Side-chain edits in a nanobody directed at bacterial ribosomal protein uS11

Target, small ribosomal subunit protein uS11: MARPQRTRRDRRTARKEKKNVPTGQVHIHASFNNTIVTITDLQGNTLCWASSGSAGFKGSRKSTPFAGQLAAQSAAQTARADFNMREVDVFVKGPGPGRESSVRSVQAAGLIVRSITDITPLPHNGCRPPKKRRV

Starting nanobody (VHH): QVQLQESGGGSVQAGGSLRLSCVASGSILRFNRMDWYRQAPGKQRELVAGIWRIGVTNYGDFVKGRFTISRDNAKNTVYLQMDSLKPEDTAVYYCAAGRNPRIGGPMDYWGHGTQVTVSS

Structure prediction before any mutation:
């Protein structure tokens, strides 16, 4: 009979000092093949991320709403636990099926969503006035 | 130019229900967010509910699960189902639409409002 490993994963000794980032950004890239959720500070520096691939989904399963949901949940939970994040601005790019489910998961994980901006390039009327890029 | 027209307001007794509608003169998918606001006499206008183009919703704290925002894109209409109404819900309710607002921030278009009166 083996005694259970008593190591609740000795990784709790942080290898780096946690930053306190109460307000950040969530960047969701929902491509046809994959959903990637990246959480940054307000300056765009990456703090954590997850993807439907890193959650173990393969092939067509990576492009499901559920895979996007799990990716967003994982990243958001990490942001809250490791960076004490409270509020976010959400940026969504791409037409993939994980769009809405990923944003819902960010909310469900307890982050306060201040805004949601769809930055997907839209091929509206090919003749547009000069473009404005203010991100 | 977009026009928003509210309907469905009226008088109801406490505990009752009303369903507000807001019809847009064009596709509501051109707006990233649509909101319902309310304003009682002598009070500041406050957010009741909002819905983002991708379908995510938000509610004012006072709603406490009593109201539901929804939409029908084919009809270019946003709805507010109001249940368990209380006298303090008496206000003029406004529909608003914005291209890329923050929650509670400035909106680009406003309807004219519909009166909701809840008697005890």
């Amino acid at each position: 009979m083996a005694r259970p490993q008593r190591t609740r994963r000795d990784r709790r000794t942080a290898r780096k000092e946690k930053k306190n980032v109460p307000t950040g950004q969530v960047h969701i890239h929902a491509s046809f093949n994959n959903t990637i959720v990246t959480i940054t500070d307000l300056q765009g520096n990456t703090l954590c991320w997850a993807s439907s691939g890193s959650a173990g989904f393969k092939g067509s399963r990576k492009s499901t709403p559920f895979a996007g949901q799990l990716a967003a949940q994982s990243a958001a939970q990490t942001a809250r636990a490791d960076f004490n994040m409270r509020e976010v601005d959400v940026f969504v790019k791409g037409p993939g099926p994980g769009r809405e489910s990923s944003v819902r998961s960010v909310q469900a994980a307890g982050l306060i969503v201040r805004s949601i901006t769809d930055i997907t390039p839209l091929p509206h009327n090919g003749c547009r006035p000069p473009k404005k890029r203010r991100v | 130019q977009v026009q928003l027209q509210e309907s469905g307001g009226g008088s109801v007794q406490a505990g009752g229900s009303l369903r507000l509608s807001c019809v847009a003169s064009g596709s509501i998918l051109r707006f990233n967010r649509m909101d319902w606001y309310r304003q009682a006499p002598g009070k500041q206008r406050e957010l009741v509910a909002g819905i983002w183009r991708i379908g995510v919703t938000n509610y004012g704290d006072f709603v406490k699960g009593r109201f539901t925002i929804s939409r029908d894109n084919a009809k270019n209409t946003v709805y507010l189902q109001m249940d368990s109404l209380k006298p303090e819900d008496t206000a003029v309710y406004y529909c608003a639409a914005g291209r890329n607002p923050r929650i509670g921030g400035p909106m680009d278009y406003w309807g004219h409002g519909t009166q909701v009166t809840v008697s005890s």

The site on the target comprises helical residues Arg99, Glu100, Val103, Arg104 and Gln107, strand residues Val92, Ser115, Ile116 and Thr117, and loop residues Val113 and Arg114. Numbering is sequential along each chain and follows no antibody scheme. All structures and binding outcomes described here are computed predictions, not measurements.

In the starting binder, Asn32 of CDR1 hydrogen-bonds to the backbone of target Ile116. In CDR2, Trp52 lies against target Ser115 and Ile116, Ile54 and Val56 against target Val103 and Ile116, and the Gly55 backbone bonds to target Arg104. In CDR3, Arg102 forms a salt bridge with target Asp89, and Ile103 pairs backbone to backbone with target Arg114. Each variant is built on and compared with the template, the best design up to that point.

(1) I54L/V56T/N58E yields a binder predicted to grip the target far less firmly than the template. In the template, CDR2 residues Ile54 and Val56 cover target Val103 and Ile116, while Asn58 only grazes target Gln107. The variant has no reliable pose. Reshaping one nonpolar side chain and making another polar may spoil this hydrophobic contact, but the edits cannot be separated.

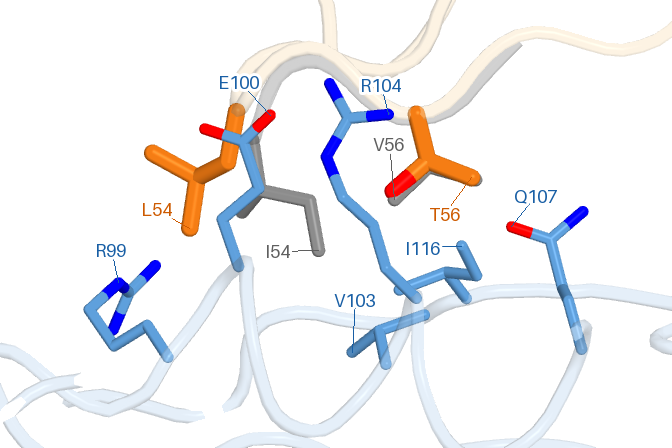
I54L and V56T overlaid on the template pose near target Val103 and Ile116, with old side chains in gray, new ones in orange and target residues in blue. Dashes in these pictures mark polar contacts in a single prediction; the discussion ignores those that don't recur across predictions.

(2) V56A lowers the predicted affinity. Alanine lacks the branching methyl groups with which binder Val56 meets target Val103 and Ile116, and the model no longer places the binder with confidence. This single edit suggests that nonpolar bulk is needed here.

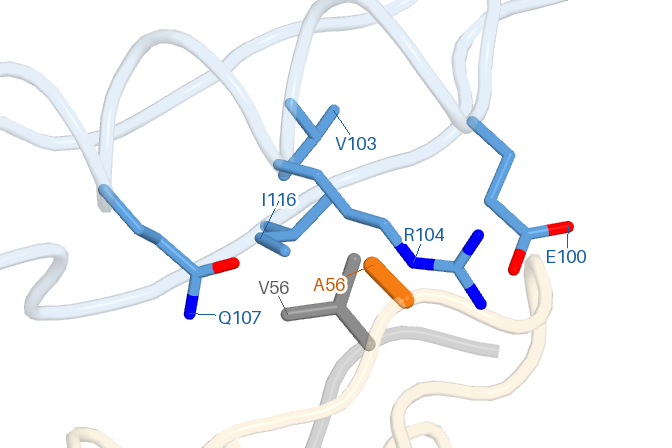
V56A with target Val103, Arg104 and Ile116.

(3) The I54L/V56P/R102K variant performs worse than the template in the prediction. Its binding geometry is uncertain. Proline constrains the CDR2 backbone beside target Val103 and Ile116, and lysine keeps the charge of binder Arg102 but changes the group that pairs with target Asp89. Either change, or the leucine, could contribute.

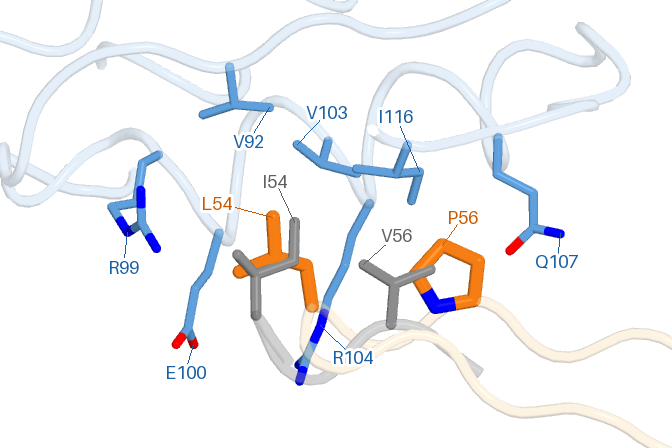
I54L and V56P with target Val92, Val103 and Ile116.

(4) Carrying G55I, the nanobody is predicted to be a much weaker binder than the template. Binder Gly55 bonds to target Arg104 through its backbone, whereas the variant finds no dependable pose. Glycine permits backbone angles that are difficult for β-branched residues, so isoleucine may distort the CDR2 turn or crowd the target helix.

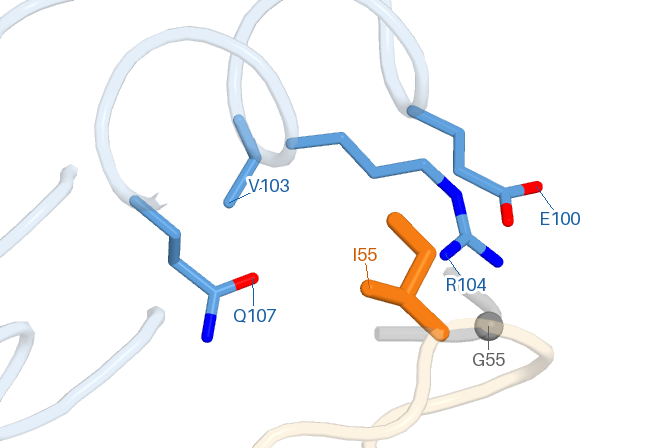
G55I overlaid on the template pose, with target Glu100, Val103 and Arg104.

(5) For R53K/T57Q/I103A, predicted binding is greatly improved. Binder Gln57 makes a backbone hydrogen bond to target Gln107, which threonine only brushed, and Lys53 has no persistent contact. In CDR3, Ala103 gives up side-chain packing on target Arg114 but keeps the backbone pairing. Binder Ile54 also shifts from target Val103 toward Arg99. CDR2 may be better seated, although no edit is isolated. This variant becomes the template.

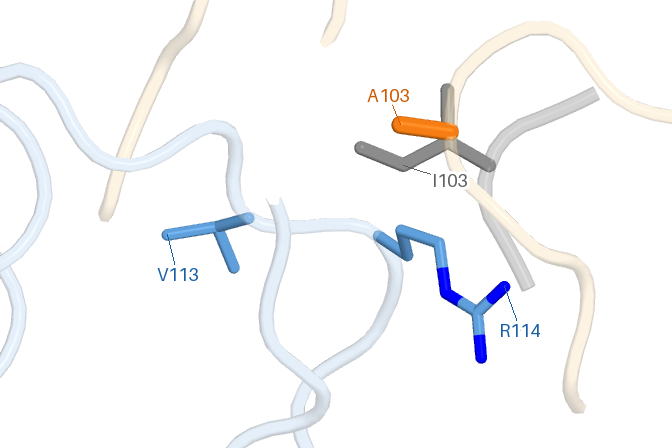
I103A with target Val113 and Arg114.

(6) W52Y/G55K/P101W is predicted to be highly detrimental to binding. In the template, binder Trp52 spans target Arg114 to Ile116, and Pro101 of CDR3 makes only glancing contact with target Arg114. No convincing complex emerges for the variant. A smaller ring at 52, a cationic residue at 55 near target Arg104 and added bulk at 101 are all plausible causes.

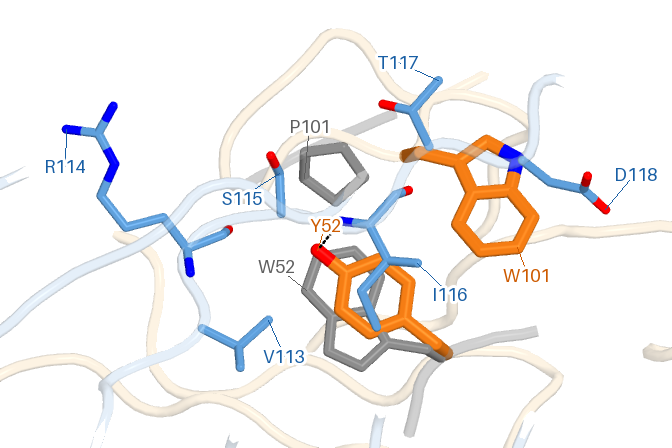
W52Y and P101W with target residues Val113 to Asp118.

(7) N32Y/I54L/A103G gives a binder expected to hold the target far more loosely than the template. The pose is unresolved. The edits remove the amide of binder Asn32 that bonds to target Ile116, reshape the side chain against target Val92, Arg99 and Ile116, and may loosen the backbone that pairs with target Arg114.

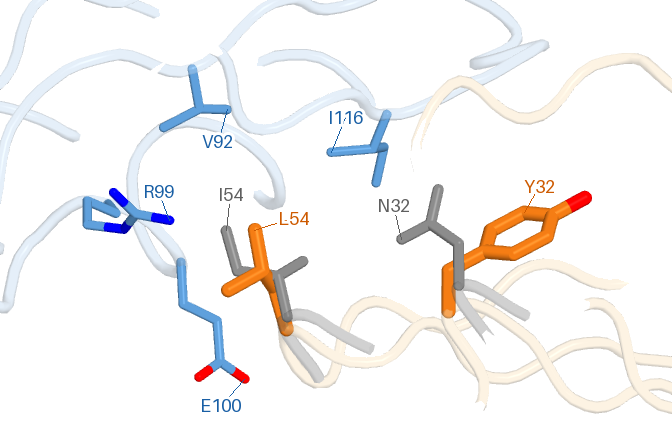
I54L and N32Y with target Val92, Arg99 and Ile116.

(8) I54W/G55S/V56T sharply reduces the computed affinity. These consecutive CDR2 positions supply the packing around target Ile116 and the backbone bond to target Arg104, and the variant cannot be positioned reliably. The indole may be too large, or the new hydroxyl groups poorly accommodated.

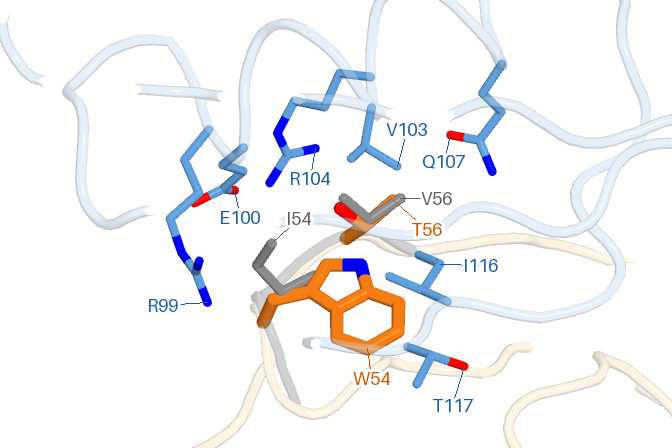
I54W and V56T overlaid on the template pose, with target Arg99, Val103 and Ile116.

(9) The R30S variant performs on par with the template in the model. Neither arginine nor serine at this CDR1 position makes lasting contact with the target, which probably explains the indifference to size and charge. The template keeps Arg30.

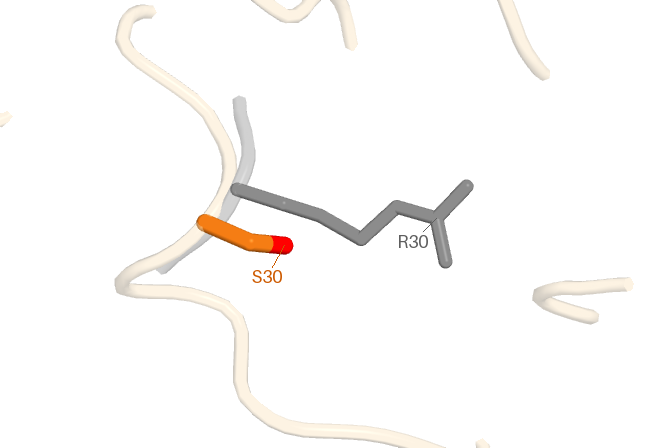
R30S, with no target residue close enough to be drawn.

(10) With I54F, the nanobody is predicted to be a stronger binder than the template. Phenylalanine keeps the contacts with target Val92, Arg99 and Ile116 and extends to Glu100, Val103 and Asp118. Binder Trp52 now reaches target Val113, and binder Lys53 forms a salt bridge with target Asp118 while approaching the like-charged Arg99. The broader packing appears to outweigh loss of the bond from binder Gly55 to target Arg104. Phe54 is carried forward.

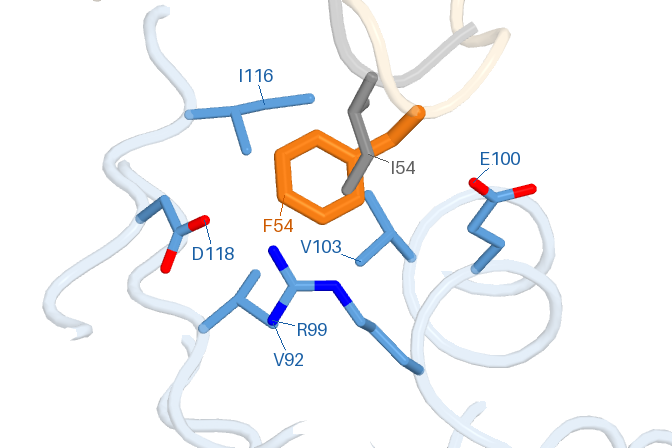
I54F with target Val92, Arg99, Glu100, Val103, Ile116 and Asp118.

(11) For W52F/F54I/P106A, the prediction is weakened binding. Binder Phe52 keeps target Ser115 and Ile116 but loses Val113 and Arg114, and Ile54 covers less than phenylalanine did. Position 106 in CDR3 stays clear of the target. Binder Gly55 and Gln57 bond to target Arg104, but the Asn32 hydrogen bond and Lys53 salt bridge disappear. Reduced aromatic coverage is a reasonable, though untested, explanation.

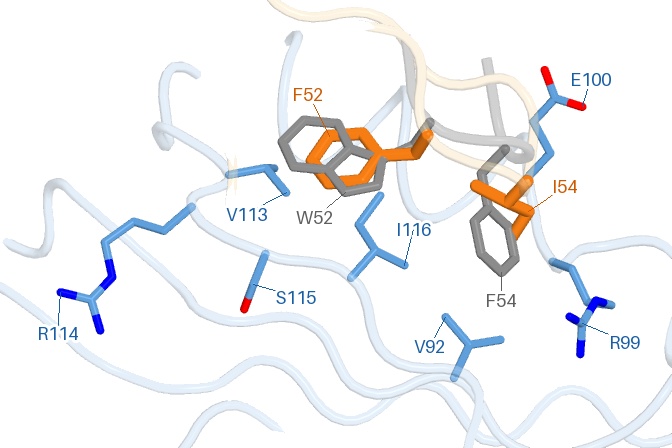
F54I and W52F with target Val92, Arg99 and Val113 to Ile116.

(12) R30S/F54I/N100A is predicted to be beneficial for binding. Binder Ile54 contacts target Val92, Arg99, Glu100 and Ile116. Binder Gly55 and Gln57 bond to target Arg104, and binder Arg102 settles against target Arg114, while the Lys53 salt bridge and the contact of Val56 with target Arg104 are lost. Neither position 30 nor position 100, in CDR3, touches the target steadily. Since R30S alone was neutral and phenylalanine previously outperformed isoleucine, N100A may act indirectly through loop shape, but it is not tested alone. This variant becomes the template.

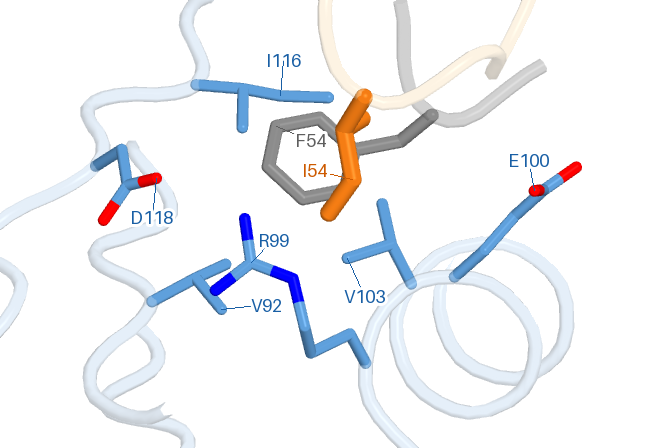
F54I with target Val92, Arg99, Glu100 and Ile116.

(13) I54L yields a binder modelled to grip less firmly than the template. Leucine retains contact with target Arg99 but loses Val92, Glu100 and Ile116. Binder Val56 gains packing on target Arg104, while Gln57 loses its hydrogen bond to that residue. Because leucine and isoleucine are isomers, shape rather than hydrophobicity is the likely cause.

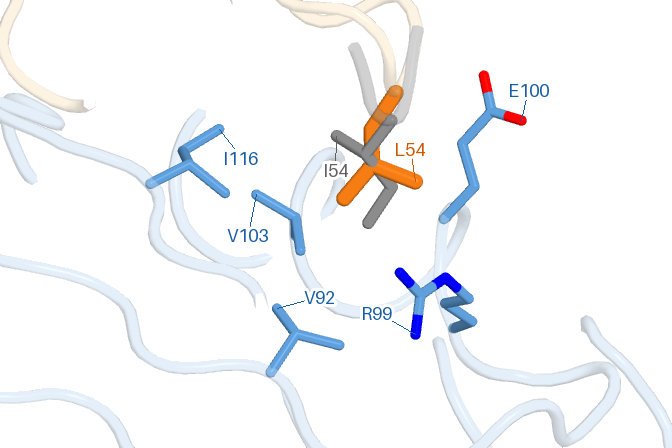
I54L with target Val92, Arg99, Glu100 and Ile116.

(14) I54S/V56I/Q57R lowers the predicted affinity greatly. The model gives no trustworthy placement. Serine removes most of the nonpolar surface at binder position 54, isoleucine enlarges position 56, and arginine brings positive charge to where Gln57 bonded with target Arg104, possibly causing repulsion.

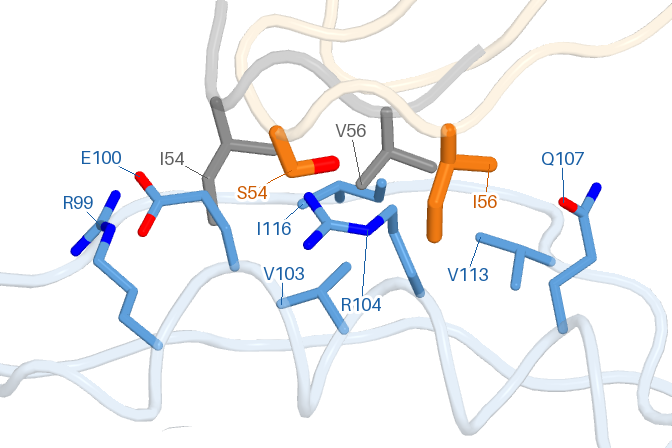
V56I and I54S with target Arg99, Val103 and Ile116.

(15) The N32F/W52A/G55L variant fares far worse than the template in the calculation. Phenylalanine cannot reproduce the side-chain bond from binder Asn32 to target Ile116, alanine strips away the ring covering target Val113 to Ile116, and leucine adds bulk near target Arg104. Any of these could account for the lack of a well-defined complex.

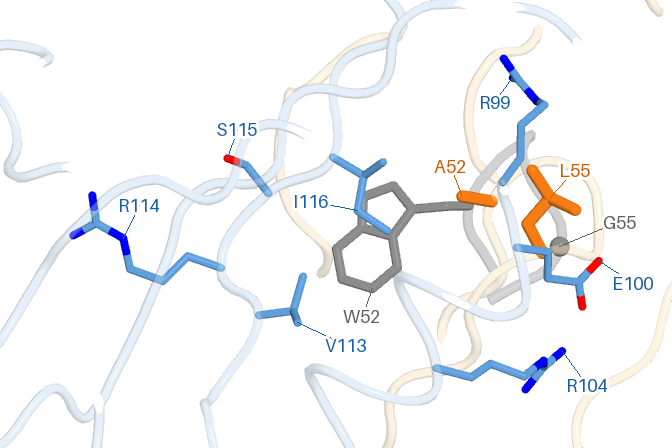
W52A and G55L overlaid on the template pose, with target Arg104 and Val113 to Ile116.

(16) Carrying I54R/G55Y/Q57W, the nanobody is expected to be a far weaker binder. Its orientation on the target is undetermined. Arginine would bring charge near target Val92, Ile116 and the like-charged Arg99, and the aromatic rings may crowd the helix where binder Gly55 and Gln57 bonded to target Arg104.

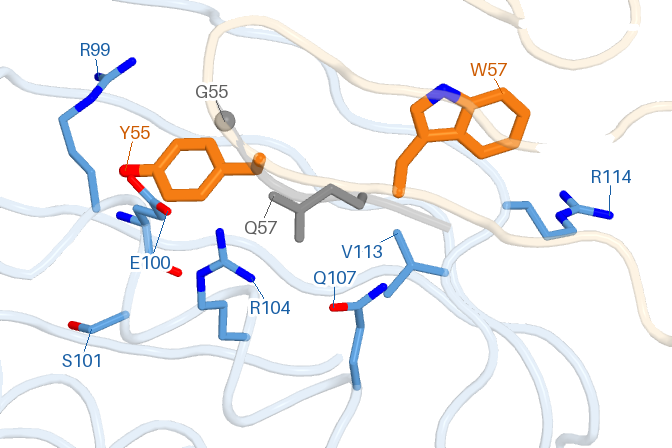
Q57W and G55Y overlaid on the template pose, with target Glu100, Arg104 and Gln107.

(17) For N32R/W52L/G55T, computed binding is severely weakened. Again no pose is secure. Arginine may be too long to replace binder Asn32 at the backbone of target Ile116, leucine lacks the flat face that Trp52 lays along the strand, and threonine introduces β-branching at position 55.

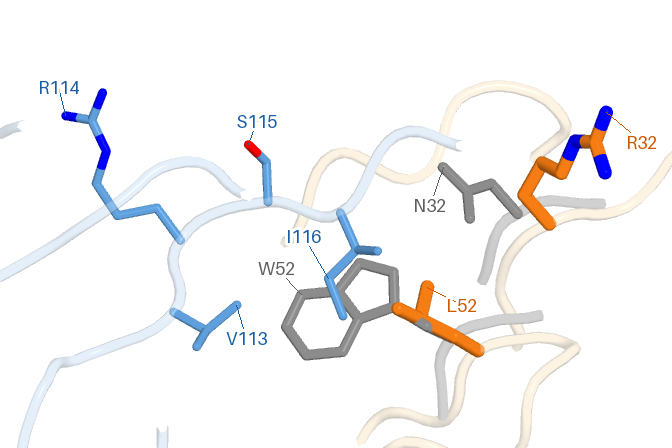
W52L and N32R overlaid on the template pose, with target Val113 to Ile116.

(18) N32S/W52Y/G55A is predicted to be strongly detrimental. Binder Ser32 loses the bond to target Ile116, and Tyr52 covers target Ser115 and Ile116 but not Val113 or Arg114. Ala55 preserves the backbone bond to target Arg104. The visible losses therefore lie at positions 32 and 52, although a cost from alanine is not excluded.

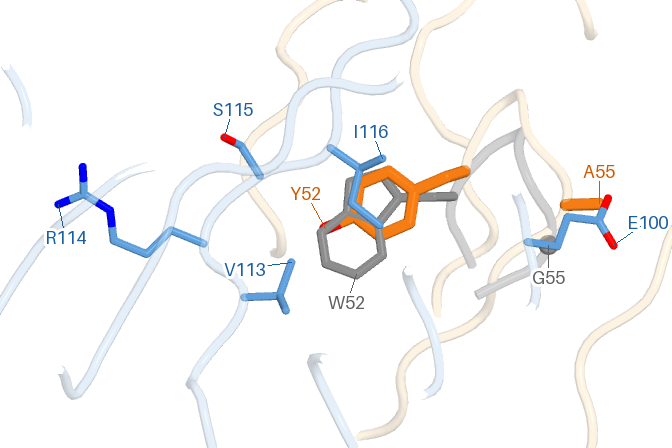
W52Y and G55A with target Glu100 and Val113 to Ile116.

The best design overall is variant 12, which carries R30S/R53K/T57Q/N100A/I103A relative to the start. It is predicted to bind far better than the starting nanobody, with a confidently modelled interface.

Final nanobody: QVQLQESGGGSVQAGGSLRLSCVASGSILSFNRMDWYRQAPGKQRELVAGIWKIGVQNYGDFVKGRFTISRDNAKNTVYLQMDSLKPEDTAVYYCAAGRAPRAGGPMDYWGHGTQVTVSS

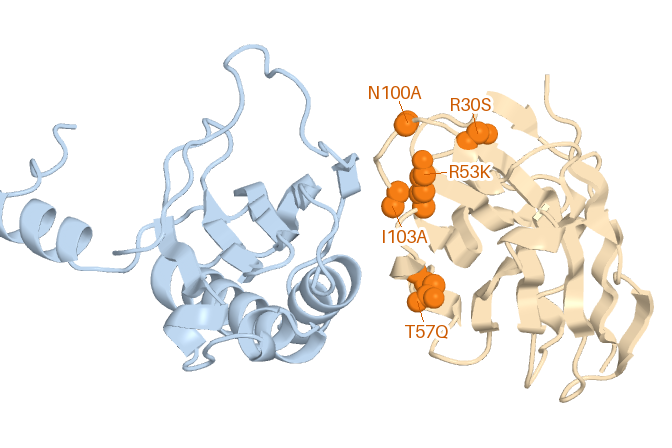
The whole final complex, with the target in pale blue, the binder in pale orange and side chains that differ from the start as orange spheres.

The predictions favor a binder that surrounds target Ile116 with well-fitted nonpolar side chains from CDR2. Tryptophan at 52 covers target Val113 to Ile116 more fully than phenylalanine or tyrosine, and valine suits position 56. Position 54 accepts isoleucine or phenylalanine, the latter being preferred in the only direct comparison.

Hydrogen bonds frame this core. Binder Asn32 and the Pro101 backbone engage the main chain of target Ile116, binder Gly55 and Gln57 engage target Arg104, and the Gln57 backbone reaches target Gln107. Alanine suffices at binder position 103 for backbone pairing with target Arg114, while position 30 tolerates either arginine or serine.

The predictions disfavor leucine at 54, alanine at 56 and isoleucine at 55, each tested alone. Every variant replacing Asn32, Trp52 or Gly55 is also predicted to bind less well, so these residues are best retained, although most of that evidence comes from combined edits.